# A nanobody interface on a Bacteroidota single-stranded DNA-binding protein

The starting design is a 114-residue nanobody that lies across the strands of its target, a single-stranded DNA-binding protein from Bacteroidota. All structures and binding outcomes here are computational predictions, not measurements.

Target sequence: MRGMNRVMLVGNLGKDPEVKILGDGISVARIQLATTEVFRDKDGTAKADTQWHTVIFWRGLAELAGKYLRKGSLVYVEGKMRYRKYEDKEGVMRYVAEVMANHLLMLDKRMSESKVDDSVEELLPF

Starting nanobody: QVQLVESGGGLVQVGGSLRLSCVVSGSVDYIFGAGWYRQAPGKRREMVADIYEGGDTKYAGSVKGRFTISRDNAKKTSYLQMNNVKPEDTGVYYCRLYSWDDYWGQGTQVTVSS

Backbone model:
Amino acid sequence: MRGMNRVMLVGNLGKDPEVKILGDGISVARIQLATTEVFRDKDGTAKADTQWHTVIFWRGLAELAGKYLRKGSLVYVEGKMRYRKYEDKEGVMRYVAEVMANHLLMLDKRMSESKVDDSVEELLPF
Amino acid sequence: QVQLVESGGGLVQVGGSLRLSCVVSGSVDYIFGAGWYRQAPGKRREMVADIYEGGDTKYAGSVKGRFTISRDNAKKTSYLQMNNVKPEDTGVYYCRLYSWDDYWGQGTQVTVSS
């Protein structure tokens, strides 16, 4: 192994996942994930620093994200940071950073308790 | 504005080979992959081959082992190598770009002559 590229995030979705189904039924999903850190400024006042992350899911994880995640869902995601650039329609170069997820854990209890049995296994993989 | 331009179509003899190209121009947010579809007269457009980010490929059963899809990311180009062509391969071939929006080329005619 010639290096490590790993990102781990816990946060809330800012909106419902965007889901796309490709040829032959392969799913891709995109979420916007907010992570918030609380600290005190020099006056002792509590402040919050919120960062937004774009997370991409493929295949089975994309299906799970589309099926179970909604705006406000609390999740743990783990994956690799990926950087890319593209020119937008106005000719401006855009630089983006995305987490290519390979692990998803749902941390809230939005599911009804009658569906918890299947969801419990998805919440345990630590 | 995104445009997909196919080239390389034409007349080919049964058993012969042909290589199709699809060049992407314009601004695309994210490219999940590329594909080739085909449509024979009076029939529905069908998937021929897909290639996804990371290099995974899928093929229609009727072309598996004969056709190969590939990409050159630097040139923003996908290719369909068609070998050992058969009369049933005749049709209009469309390239497709998989993104958050769907993009299609205008199509290129492939005619297999006996």

Numbering runs sequentially along each chain and follows no antibody scheme. In CDR1, D29 forms salt bridges with target R30 and R84, while F32 rests on target L22, V28 and W58. CDR2 adds Y52 against target L22 and I26, and pairs E53, D56 and K58 with target R82, R59 and D24, respectively. In CDR3, W100 covers target E18, K20 and V28 to R30. Each design below is made from the running best and compared with it.

## CDR1 and the neighboring loops

The first design combines D29Y, S99Q and W100K, and is computed to be strongly unfavorable. No reliable pose emerges, so its contacts are unknown. Lysine in place of the broad tryptophan ring would put a positive charge near target K20 and R30, a plausible but unisolated cause. The starting design remains the running best.

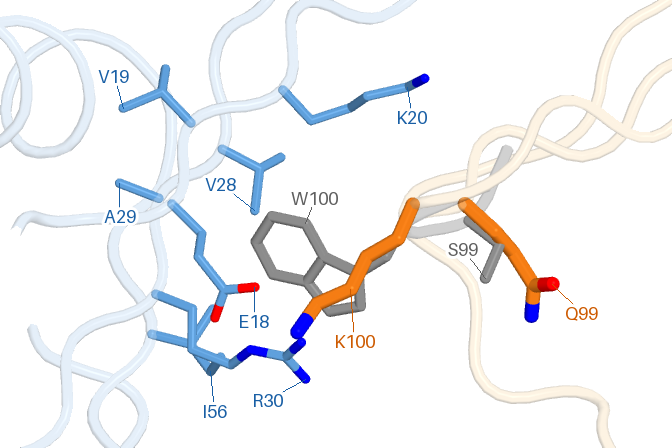
W100K and S99Q are laid onto the earlier pose near target K20, V28 and R30, with old side chains gray, new ones orange and target residues blue. Throughout, dashed lines are the polar contacts of just the one model drawn; only those that persist from model to model count as bonds in the text.

With D29Y, Y30R and K58S, the modelled interface improves greatly. Binder Y29 gives up the aspartate's salt bridges, keeps the backbone hydrogen bond to target R84, and settles against target Y86 and V96. Binder R30 trades a hydrogen bond to target R82 for a salt bridge with target E98, despite lying near the positive target R84. S58 hydrogen-bonds to target D24 where lysine formed a salt bridge. Added nonpolar packing and the new charge pair may both contribute. All three replacements are carried forward.

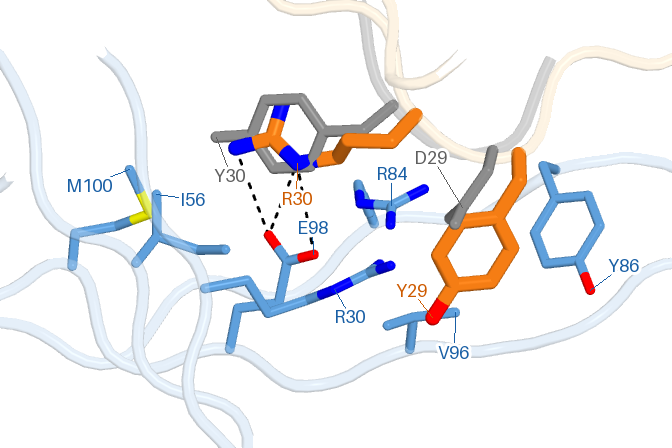
Y30R and D29Y are shown with target R84, Y86, V96 and E98.

S27T, F32R and S99L together make the modelled interface deteriorate sharply, and the nanobody can no longer be placed with confidence. Previously, S27 hydrogen-bonded to the backbone of target E87, and F32 covered target L22, V28 and W58. A charged arginine probably suits that hydrophobic patch poorly.

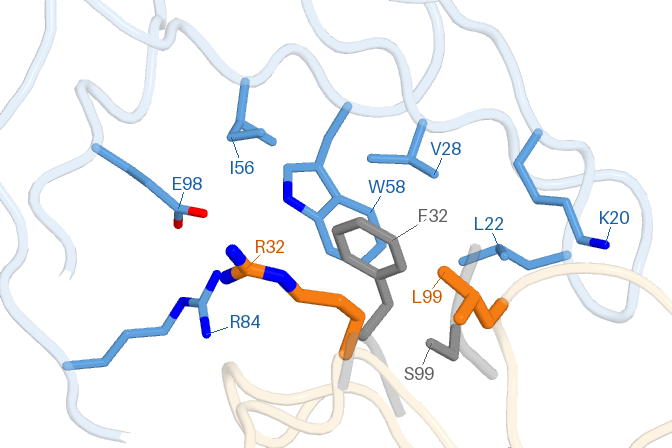
F32R and S99L are superimposed on the earlier pose beside target K20, L22, V28 and W58.

## Around target D24 and W58

The CDR2 replacements E53V, D56R and S58K are computed to be highly unfavorable. V53 still touches target W58 but loses the salt bridge to target R82. R56 loses the pairing with target R59, and K58 bonds to the backbone of target G23 instead of D24. The pose shifts, rearranging the contacts of binder S27. Lost charge complementarity is a likely contributor.

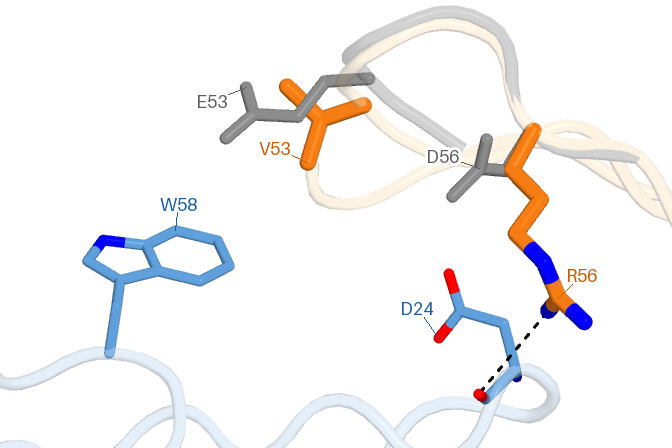
E53V and D56R appear near target D24 and W58, with the old binder laid onto the new pose.

Under R30S and F32L, the modelled interface deteriorates markedly. Binder S30 hydrogen-bonds to target R84 but has no salt bridge to target E98. L32 retains target V28 and W58 while losing L22. Both side chains are smaller, and new contacts around target G23 apparently do not make up for their shorter reach.

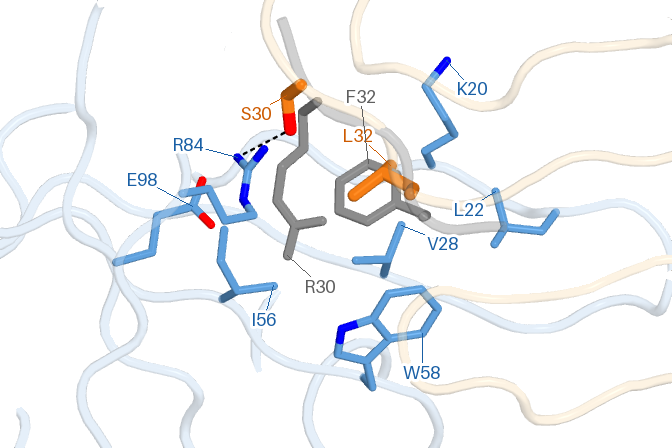
F32L and R30S are shown with target L22, V28, W58, R84 and E98.

A design carrying F32L, S58D and W100F is computed to be very unfavorable. Here leucine keeps the partners of F32, but F100 loses target A29, and binder Y52 loses its bond to the backbone of target G23. D58 exchanges a hydrogen bond for a negative charge beside target D24, which probably repels it.

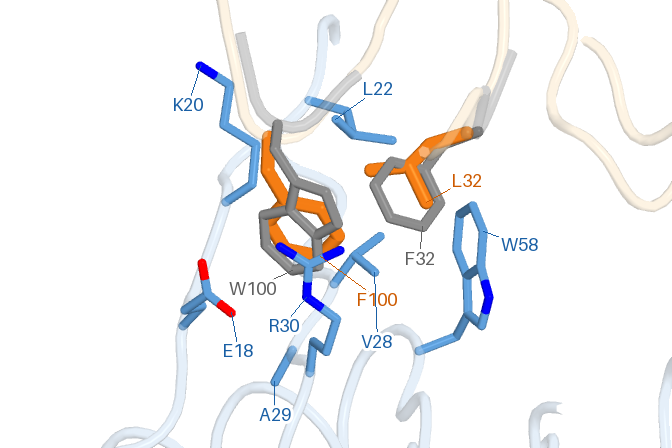
W100F and F32L are drawn against target K20, L22, V28, R30 and W58.

## CDR3, CDR2 and the target strand around K20

Pairing E53V with W100E causes a large deterioration of the modelled interface. The nanobody adopts a different pose, in which V53 leaves target W58 and R82 for K85, Y86 and M93. E100 forms a salt bridge with target R30, which seems a poor substitute for the tryptophan's broad packing.

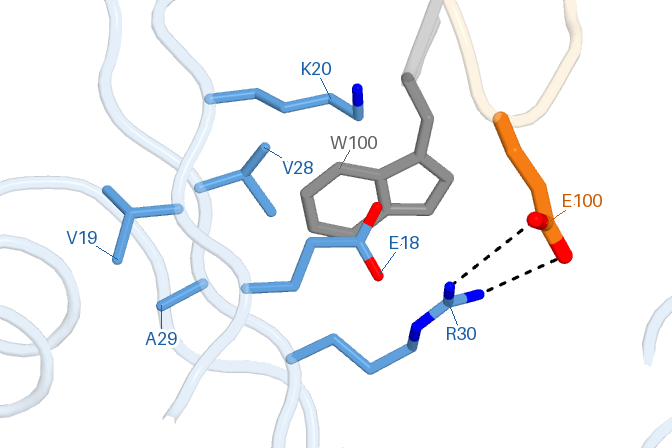
W100E is shown with target E18, K20, A29 and R30.

D50S with S99A is computed to be favorable. Both positions only graze the target before and after, 50 near target G23 and 99 near target K20. Binder S58 gains packing against target D24, while binder R96 approaches the like-charged target K20. Removing an acid near target D24 may help, but the contacts do not clearly explain the gain. This design becomes the running best.

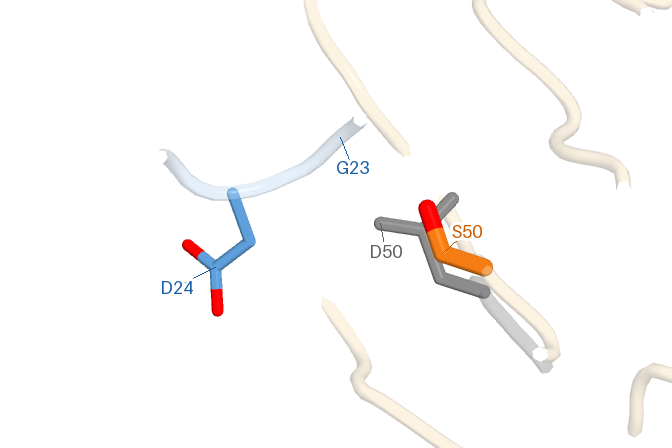
D50S is shown beside target G23 and D24.

R96M and W100M leave the modelled interface essentially unchanged. M96 removes the positive charge near target K20 and makes no lasting contact. M100 retains only target E18 and R30 from the tryptophan's footprint, while binder F32 gains target I56. Relieved repulsion might offset the lost packing. Neither replacement is kept.

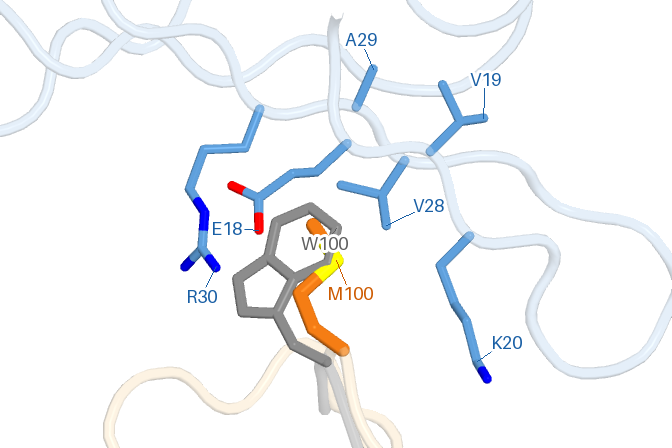
W100M is drawn with target E18 to K20 and V28 to R30.

The combination of R30K and Y98M is computed to be strongly unfavorable. Binder K30 keeps the salt bridge to target E98 but no longer packs against it, and now lies near target R82 as well as R84. Binder M98 holds target L22 but loses G23. Added repulsion, reduced packing or both could be responsible.

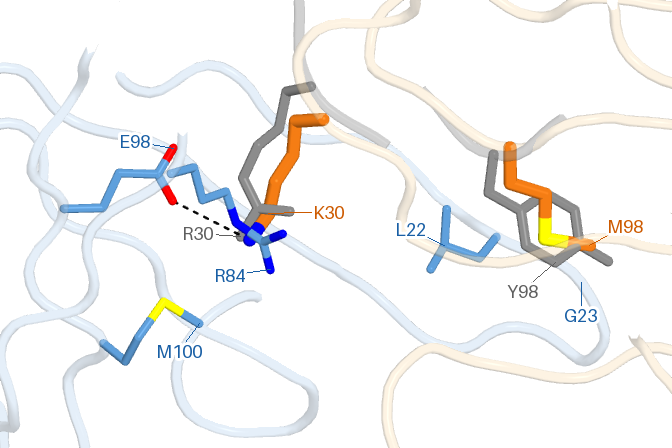
R30K and Y98M appear with target L22, G23, R84 and E98.

With S50A, R96Y and W100P, the modelled interface deteriorates severely, leaving no dependable pose. Of the replaced residues, W100 had by far the widest contact. Proline removes that surface and constrains the backbone, so it may also distort CDR3.

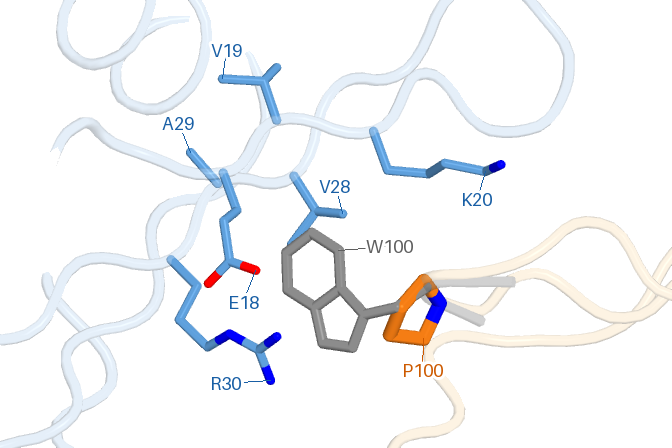
W100P is laid onto the earlier pose near target E18, K20, V28 and R30.

S58Y and W100F are computed to be about neutral. F100 reaches the same target residues as tryptophan, suggesting that a smaller aromatic ring can serve here. Y58 leaves target D24 to lie against target I26 and hydrogen-bond to target R59. The running best stays as it is.

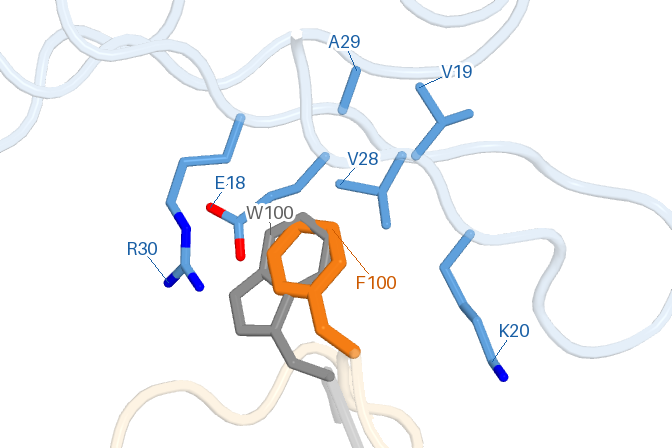
W100F is shown over target E18 to K20 and V28 to R30.

## The hydrophobic patch and the target strand around R84

E53W, D56E and R96I make the modelled interface deteriorate greatly. E56 preserves the salt bridge to target R59, and I96 has no steady partner. Position 53 moves from target W58 to target R82, R84 and M100, while binder Y29 loses its backbone bond to target R84 and its contact with target V96. The bulky tryptophan may be crowding CDR1.

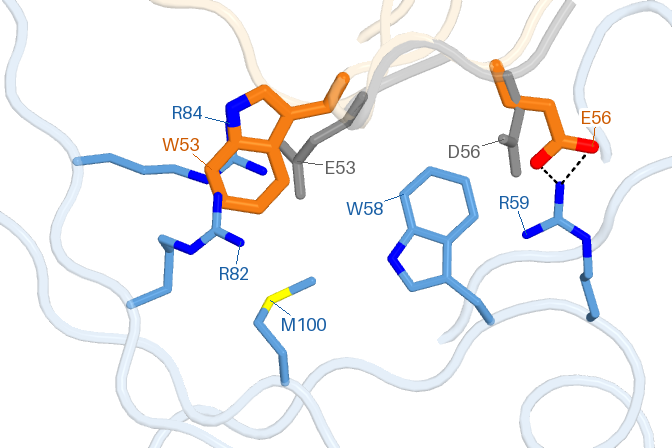
E53W and D56E are drawn with target W58, R59, R82, R84 and M100.

F32L with S50D is computed to be highly unfavorable. Leucine touches the same target residues as phenylalanine, and D50 gains a hydrogen bond to the backbone of target G23, so the contacts explain little. The loss may reflect the missing aromatic face, the return of an acid near target D24, or both.

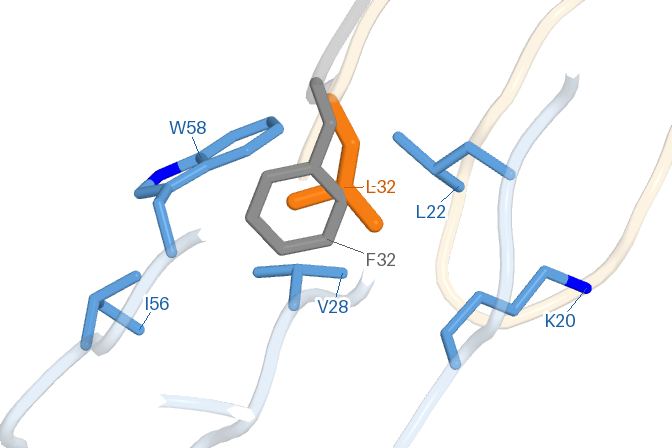
F32L is shown among target L22, V28, I56 and W58.

For S27Y, R30T and W100F, the modelled interface deteriorates steeply, and the pose is too uncertain to read. Because W100F is tolerated alongside S58Y, suspicion falls on CDR1. Tyrosine may not fit where serine bonded to the backbone of target E87, and threonine cannot form a salt bridge with target E98.

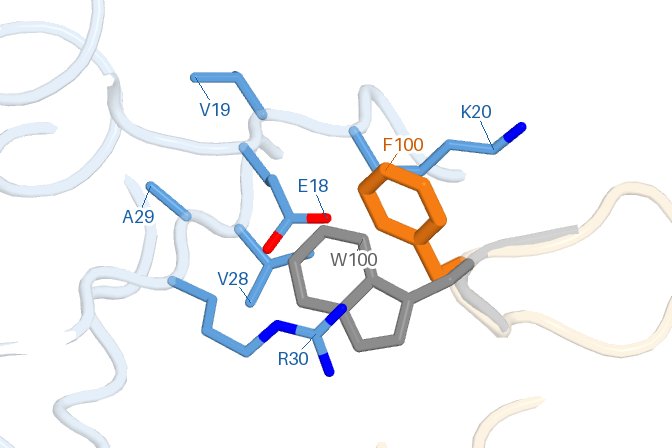
W100F is superimposed on the earlier pose beside target E18, K20, V28 and R30.

Y29K, R30Q and R96E produce little computed change and are not carried forward. K29 keeps the backbone bond to target R84 and contact with target Y86, but loses target V96. Binder Q30 replaces the salt bridge with hydrogen bonds to target R30 and E98, while E96 makes no stable contact. Removing like charges near target R84 and K20 may balance the losses.

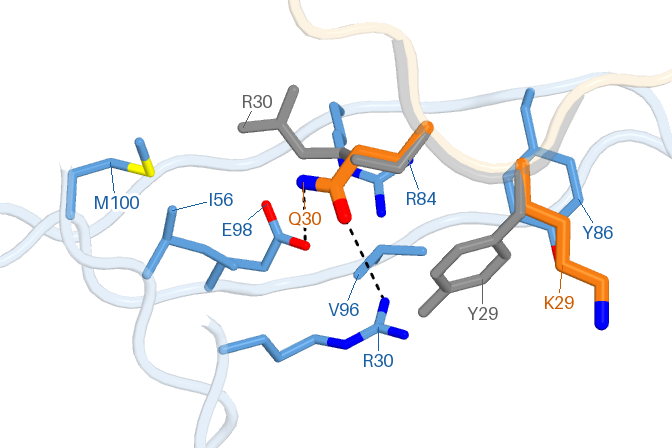
R30Q and Y29K appear with target R30, R84, Y86, V96 and E98.

## The whole interface

The best design overall carries D29Y, Y30R, D50S, K58S and S99A. It is computed to be far more favorable than the starting design, and its interface is predicted with confidence.

Final nanobody: QVQLVESGGGLVQVGGSLRLSCVVSGSVYRIFGAGWYRQAPGKRREMVASIYEGGDTSYAGSVKGRFTISRDNAKKTSYLQMNNVKPEDTGVYYCRLYAWDDYWGQGTQVTVSS

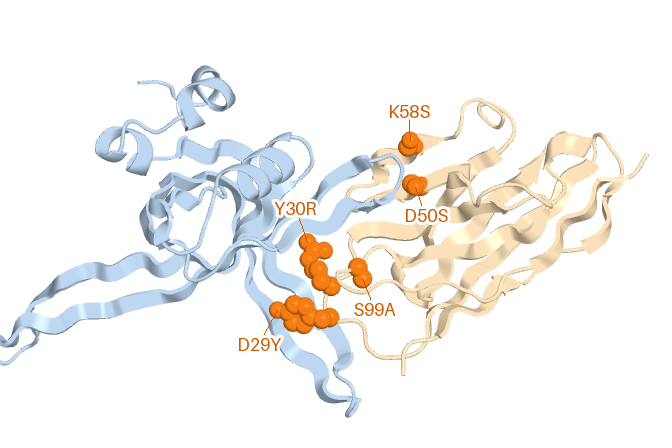
The final complex shows the target in pale blue and the binder in pale orange, with side chains that differ from the start as orange spheres.

The predictions favor an aromatic core, with binder F32 on target L22, V28 and W58, flanked by binder Y52 and Y98. Every design that replaces F32 fares much worse, although none changes it alone. Binder position 100 suits a large hydrophobic side chain. Phenylalanine or methionine can stand in for tryptophan in some combinations, whereas designs with lysine, glutamate or proline there are strongly disfavored.

In CDR1, the favored arrangement has a small S27 at the backbone of target E87, Y29 against target Y86, and R30 reaching target E98. Lysine at 29 and glutamine at 30 are tolerated together with R96E. In CDR2, the predictions favor keeping E53 and the pairing of D56 with target R59, with uncharged residues at 50 and 58. They argue against acids near target D24 and against bulk at binder position 53, though each of these preferences is inferred from replacements made in combination.